The target is a cyclic nucleotide-binding domain-containing protein from Bacilli.

Target sequence: MRKIDIDNFHFKNFNVEELEKYMTTKQIPAKTTLLYEGDVADKIFLVEKGLLRLWNNDDGKDITFQFFFEGHFVSSFESLYTGEPSNFSIESLEDSNVKILDKRTFDKFINQYEEVREMFTQLMCHRFIDYTHFFLSRIKENPQDRYEELIAKQPEILKRVPQYYIATYLGITPVSLSRIRNKLNKVD

Starting minibinder sequence: MSDERERERERLLADLKTLRAFLALAIKFIREPGGKMSERERELYEHLAERFEEVEEAVERRFR

Backbone model:
């Protein structure tokens, strides 16, 4: 982060049109599951339009781990890499257009194009850092601190993501989220 | 110890296992070009390792 600009990572160093020749485009209605928890991941999705989430059900609790917007590559990467069943589902939260790349083609591009390898190296590092932050904040911070950080660092989530899913991301109920929002919107 | 605390522990250990697998994947992309790490690659590796250690310490502290 300090010497590497992970936050601005996109397709800057190679011709995306070459990669797109090997992808299929799909229109996905809102609330469509692209990967079920328990299945082995074998695809990578590129969000052209819309909004996806990575989530699971933990003893009846809906927990959202990440949101993905236009330009993001999405998969259950630990499942894709290990071949083990995914601990996560991937779901659209609005009508979305995605490009789909299968694992075999992905592995080919990583091995053939240094620019693609570098792009996905930075992507993996960015996703790992996001996971560690998510994990640490749930251990160390209270819900209001997490919400305030979300306002400061990821305002796009607040603009585009329905409140229910924001609550599952913060690890609180929708009622608790409403209370925090009302408290912070009060005039002193 | 309650069932709620044991469930939390199991969840955090599962999350830690997931993070460890993800770290291994990130390291694979750093190291698999072969040979000696560049200074940039080494700094990135050290940063990821520090973040993972921070998570390990946080989990350890929570369970004493």

All structures and outcomes here are computed predictions, and none was tested by experiment.

## Candidate 1: F22E

Phe22, on the binder's first helix, lay against target Phe77, Met124, Arg127, Phe128 and Tyr131. With glutamate there, the candidate scored far below the starting design, which served as the template. No reliable binding pose emerged, probably because a charged group is costly to bury among mostly nonpolar side chains.

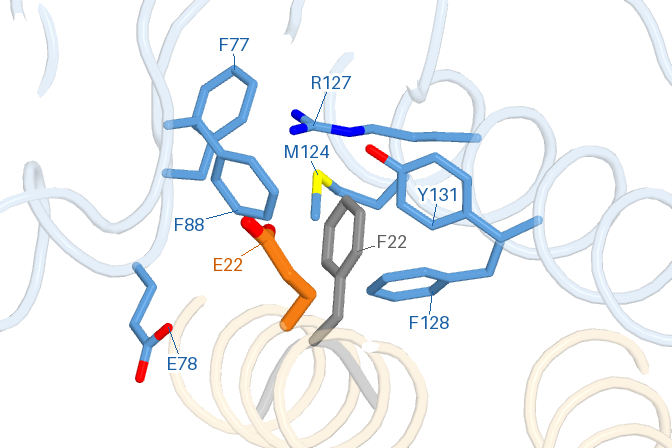
F22E near target Phe77, Met124, Arg127, Phe128 and Tyr131, with the old side chain gray, the new one orange and target residues blue. Here and below, any dashes link polar atoms that lie close in one sampled model; the text follows the consensus of the predictions, so the two can differ.

## Candidate 2: H47F

His47, on the binder's second helix, touched target Ile129. The predicted effect of phenylalanine was neutral, and the template was kept. The new ring reached target Ile4 as well as Ile129, while binder Phe22 lost contact with target Arg127. This site apparently accepted either ring.

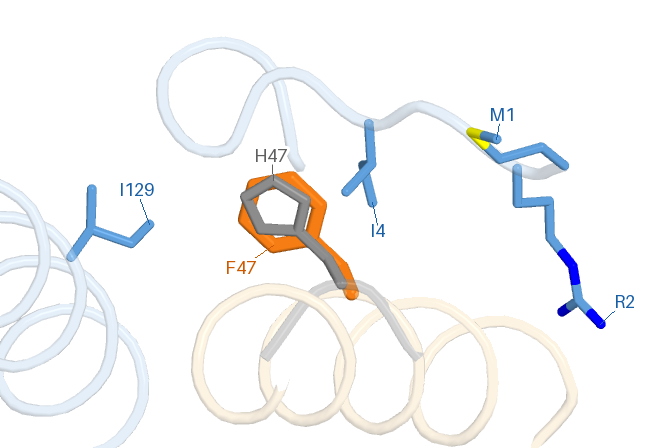
H47F with target Ile4 and Ile129.

## Candidate 3: L44F

One turn earlier, binder Leu44 rested on target Cys125. Exchanging it for phenylalanine put the candidate below the template, with no dependable pose. Both residues are hydrophobic, so the likely difficulty was fitting a larger, rigid ring into the space.

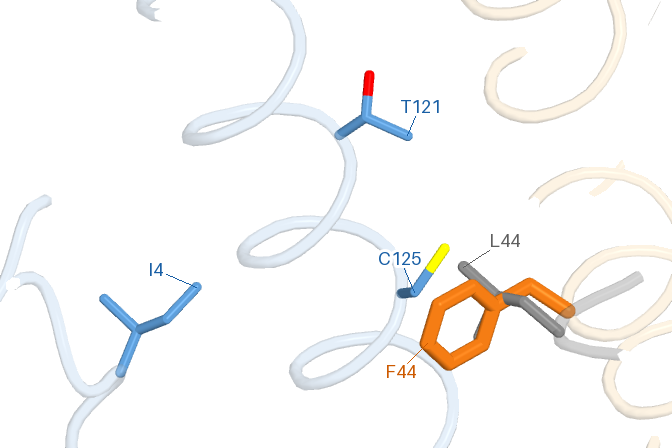
L44F with target Ile4, Thr121 and Cys125.

## Candidate 4: L19A+E54M

Leu19, on the first helix, sat among target Phe128, Tyr131, Thr132 and Phe135. Glu54, on the second, touched target Leu136 and formed a salt bridge with Lys140. The predicted effect was strongly negative, and the binder could not be placed with confidence. Alanine would leave a hydrophobic gap and methionine would remove a charge pair, so either might have been responsible.

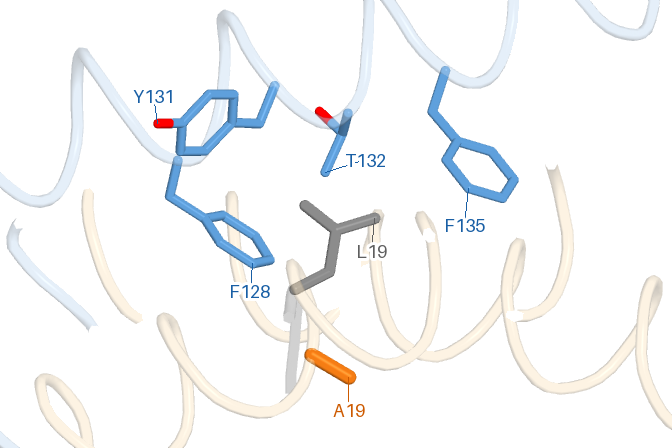
L19A overlaid on the template's pose, with target Phe128, Tyr131, Thr132 and Phe135.

## Candidate 5: F29I

Near the end of the first helix, Phe29 contacted target Ile110, Thr121 and Met124. The isoleucine candidate scored far below the template and had no well-defined pose. Hydrophobicity alone seemed insufficient: a shorter, β-branched side chain probably could not span the surface that the ring covered.

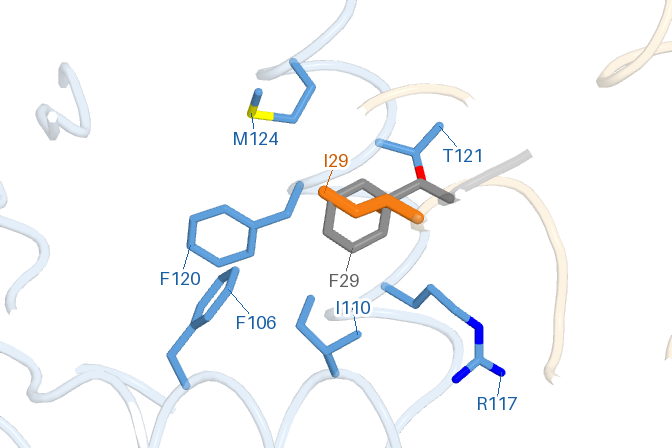
F29I with target Ile110, Phe120, Thr121 and Met124.

## Candidate 6: L25M+R40V

Leu25, on the first helix, met target Phe77, Tyr81 and Met124, while Arg40, on the second, only grazed target Ile4, Glu118 and Gln122. This pair scored level with the template and was not adopted.

Met25 kept the leucine's partners, as a flexible side chain of similar size might, and Val40 just brushed Ile4. Hydrogen bonds appeared from the binder's Phe29 backbone to target Arg117 and from binder His47 to the target's Ile4 backbone, while binder Phe22 lost target Arg127.

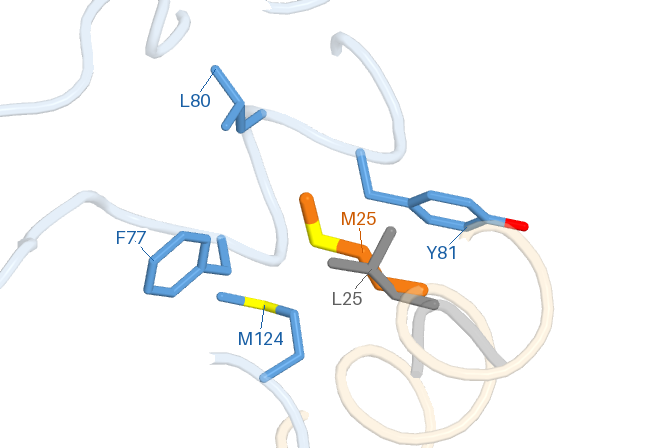
L25M with target Phe77, Tyr81 and Met124.

## Candidate 7: P33S+R51H

Pro33, in the loop between the binder's helices, made glancing contact with target Arg117, and Arg51, on the second helix, leaned on target Thr132. Together the substitutions had a large negative predicted effect, leaving the pose uncertain. Serine may have loosened the loop, or histidine may have lacked arginine's reach, but neither was tried alone.

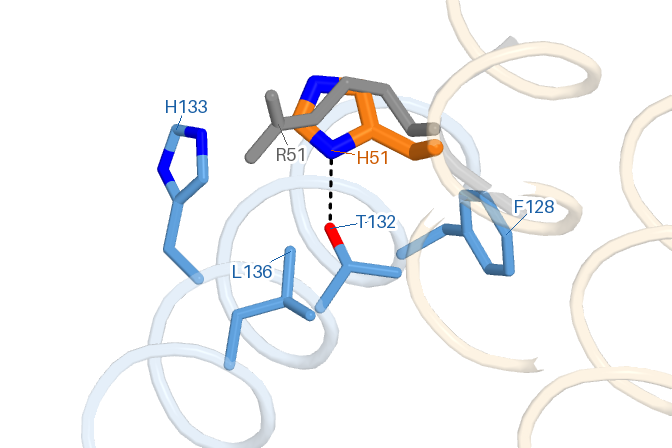
R51H with target Phe128, Thr132, His133 and Leu136.

## Candidate 8: L19W

Tryptophan replaced the binder leucine that lay among target Phe128, Tyr131, Thr132 and Phe135. The candidate fell far below the template. No convincing pose was found, which suggested that this site, despite its aromatic lining, could not accommodate the bulky indole ring.

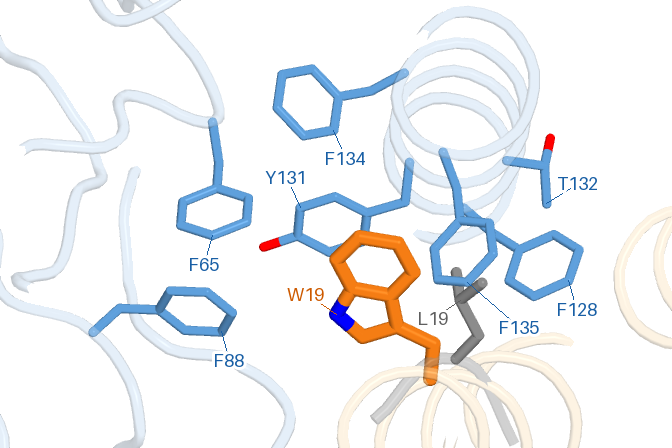
L19W overlaid on the template's pose, with target Phe128, Tyr131, Thr132 and Phe135.

## Candidate 9: E43D+R62A

On the second helix, Glu43 had no persistent partner in the target, and Arg62 only skimmed target Ile139. The predicted effect was strongly negative, with no reliable pose. The contacts did not explain this. Aspartate favors helices less than glutamate does, but a folding effect remained conjecture.

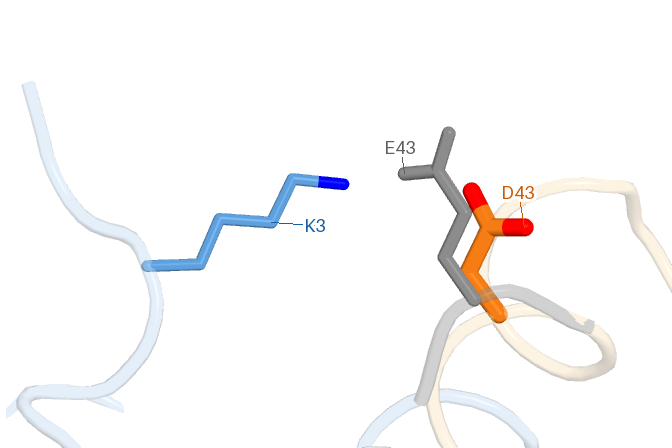
E43D with target Lys3.

## Candidate 10: E39R+L48V

Also on the second helix, Glu39 made no lasting target contact, whereas Leu48 nestled against target Cys125, Phe128 and Ile129. The candidate scored below the template and lacked a trustworthy pose. The shorter valine may have loosened the hydrophobic packing, although the charge reversal at 39 could also have contributed.

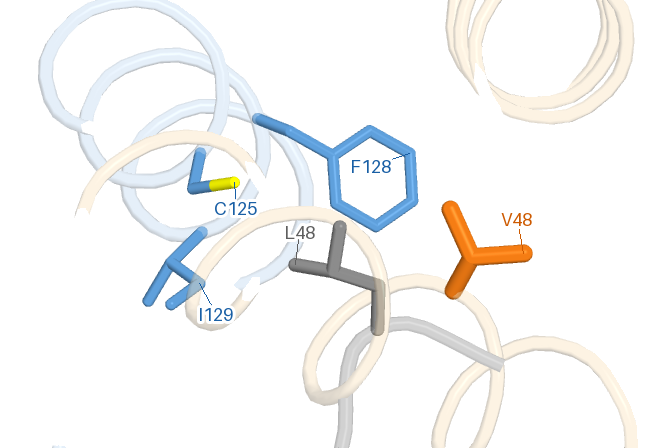
L48V overlaid on the template's pose, with target Cys125, Phe128 and Ile129.

## Candidate 11: V55N

Val55, farther along the second helix, touched target Thr132, Phe135 and Leu136. With asparagine in its place, the candidate scored far above the template and became the new one.

Asn55 still lay against Thr132 and Leu136, and it also hydrogen-bonded to the backbone of both. Its contact with Phe135 disappeared, as did that of binder Glu54 with target Leu136. The gain probably came from the amide, whose directional bonds could fix the helix in place as valine's methyl groups could not.

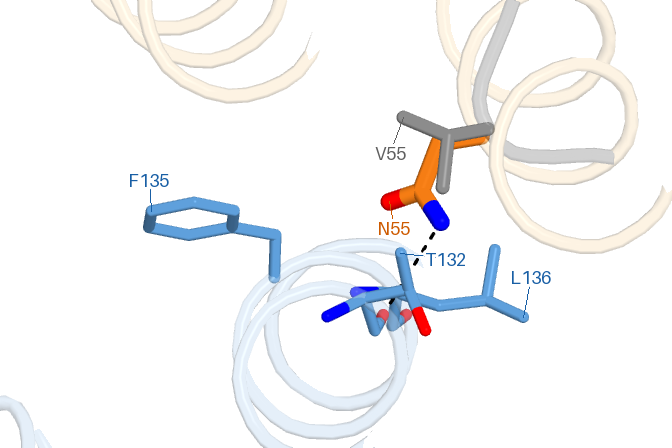
V55N with target Thr132, Phe135 and Leu136.

## Candidate 12: L19V+L44F

In the template, now carrying Asn55, Leu19 contacted target Phe128, Tyr131, Thr132 and Phe135, and Leu44 contacted target Ile4 and Cys125. The predicted effect was large and negative, and no clear pose formed. L44F had already been unfavorable alone, so any additional cost of the smaller valine at 19 could not be separated out.

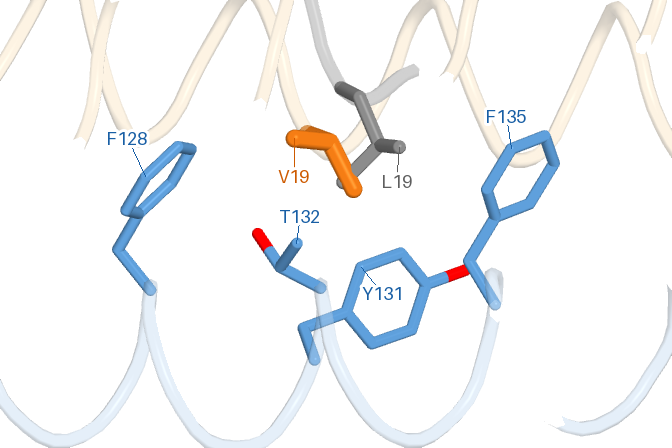
L19V with target Phe128, Tyr131, Thr132 and Phe135.

## Candidate 13: L19A+F52E

Binder Leu19 occupied the same aromatic site, while Phe52, on the second helix, lightly touched target Phe128 and Thr132. This combination scored far below the template, again with an unresolved pose. Either a cavity at 19 or a charge beside the hydrophobic surface could have accounted for it. Every candidate that altered Leu19 had fared poorly, though only the tryptophan was tested singly.

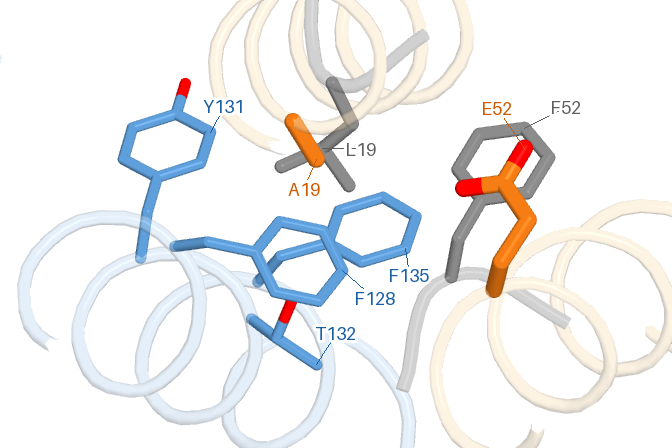
L19A+F52E with target Phe128, Tyr131, Thr132 and Phe135.

## Candidate 14: A26I+K28D

Neither Ala26 nor Lys28, both on the first helix, made consistent target contact in the current template. The predicted effect was positive, and both substitutions joined Asn55 in the template.

Ile26 reached target Met124, Cys125 and Phe128, apparently filling space that alanine had left empty, and Asp28 hydrogen-bonded to target Tyr81. The interface also shifted: binder Leu44 gained target Phe9 and Phe11, and binder Leu25 traded target Phe77 for Glu78. Binder Thr18 and His47 lost target Phe88 and Ile129, respectively. Either substitution, or both, could have supplied the benefit.

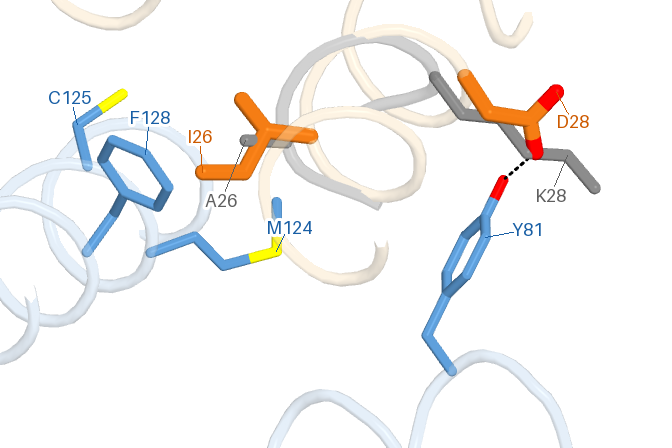
A26I+K28D with target Tyr81, Met124, Cys125 and Phe128.

## Candidate 15: E39P

Binder Glu39 still had no stable target partner. The proline candidate scored about the same as the template, which stayed in place. Pro39 made no regular contact either, although binder Ile30 gained one with target Thr121. Proline was probably tolerated because it lay near the start of the helix, where its missing backbone NH matters little.

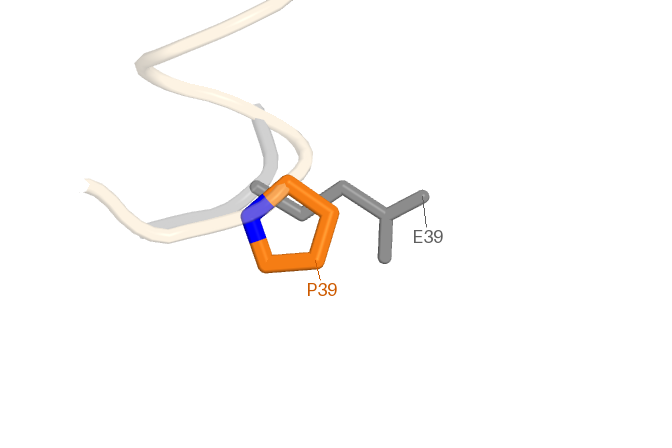
Close-up of E39P, with no target residue near enough to draw.

## Candidate 16: I30M+E32A

Ile30, late in the first helix, hydrogen-bonded through its backbone to target Arg117, and Glu32, in the loop, hydrogen-bonded to target Tyr81. The predicted effect was negligible, so neither substitution was carried forward.

Met30 kept the backbone bond and added contact with target Thr121, while Ala32 lost the bond to Tyr81. Elsewhere, binder Phe29 gained target Phe106, and binder Arg61 was no longer close to the like-charged target Lys140. Gains and losses may have cancelled.

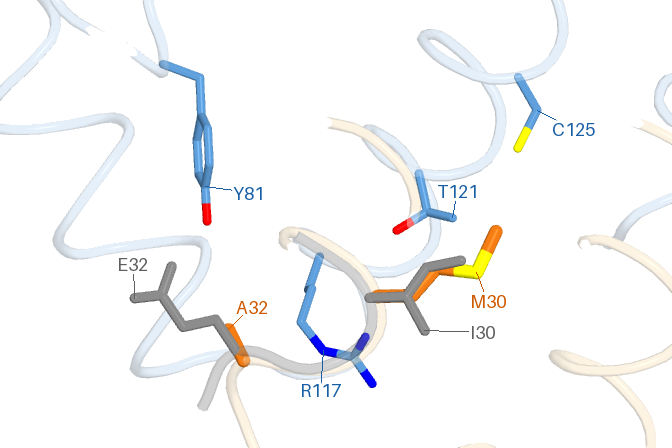
I30M+E32A with target Tyr81, Arg117, Thr121 and Cys125.

## Candidate 17: F22L

Binder Phe22 now contacted target Glu78, Met124, Arg127, Phe128 and Tyr131. Leucine scored on a par with it, leaving the template unchanged.

Leu22 retained only Phe128 and Tyr131. Binder Arg7 and Arg11 formed salt bridges with target Asp59 and Asp58, respectively, while binder Leu25 and Phe29 lost target Glu78 and Tyr81. Compared with glutamate on the earlier template, this suggested that nonpolar character mattered more at 22 than the ring itself.

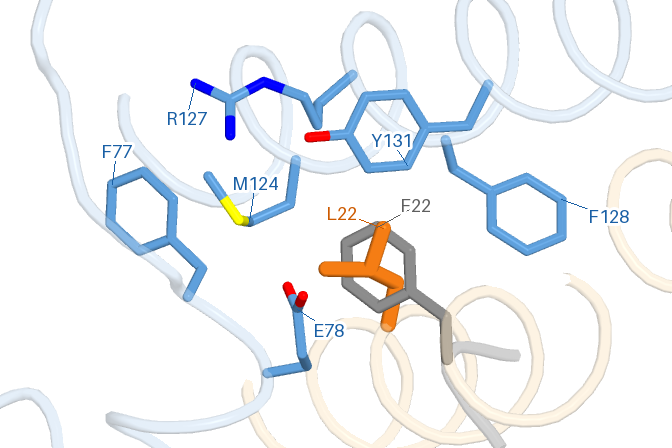
F22L with target Glu78, Met124, Arg127, Phe128 and Tyr131.

## Candidate 18: L12R

Leu12, on the first helix, rested against target Ile139. Arginine had essentially no predicted effect and was not kept. Arg12 preserved that contact, presumably through its aliphatic stem, but brought its positive charge near target Arg138. Binder Phe22 and Ile30 gained target Phe77 and Thr121, and binder Arg61 lost its proximity to target Lys140, possibly offsetting the new repulsion.

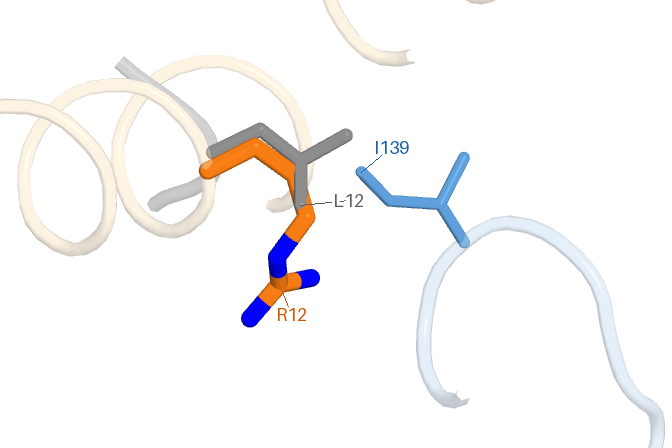
L12R with target Ile139.

## The resulting design

The best design was candidate 14, carrying A26I+K28D+V55N. It scored far above the starting design, and its interface was predicted with confidence.

Final sequence: MSDERERERERLLADLKTLRAFLALIIDFIREPGGKMSERERELYEHLAERFEENEEAVERRFR

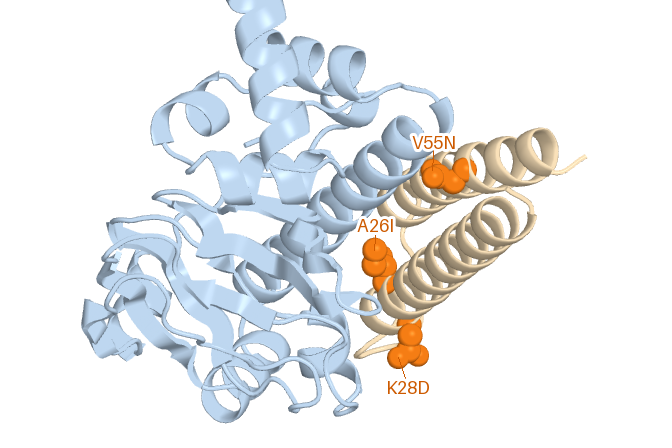
The whole final complex, with the target pale blue, the binder pale orange and the side chains that differ from the start as orange spheres.

## What the predictions favored

The predictions favored well-fitted hydrophobic side chains along the target helix bearing Met124, Cys125, Phe128, Tyr131 and Phe135. On the binder, that meant leucine at 19 and 44, phenylalanine at 29, phenylalanine or leucine at 22, and probably leucine at 48. Polar residues suited sites with a partner in reach, most clearly asparagine at 55, bonded to the target backbone at Thr132 and Leu136. Isoleucine at 26 and aspartate at 28, the latter facing target Tyr81, were favored as a pair.

Binder positions 12, 25, 30, 32, 39, 40 and 47 tolerated at least one alternative, but extra contacts there brought no net gain. The clearest changes to avoid were a negative charge at 22, bulky rings at 19 or 44, and isoleucine at 29. Shortening Leu19 or Leu48 was also suspect, as were P33S+R51H and E43D+R62A, although that evidence came only from paired substitutions.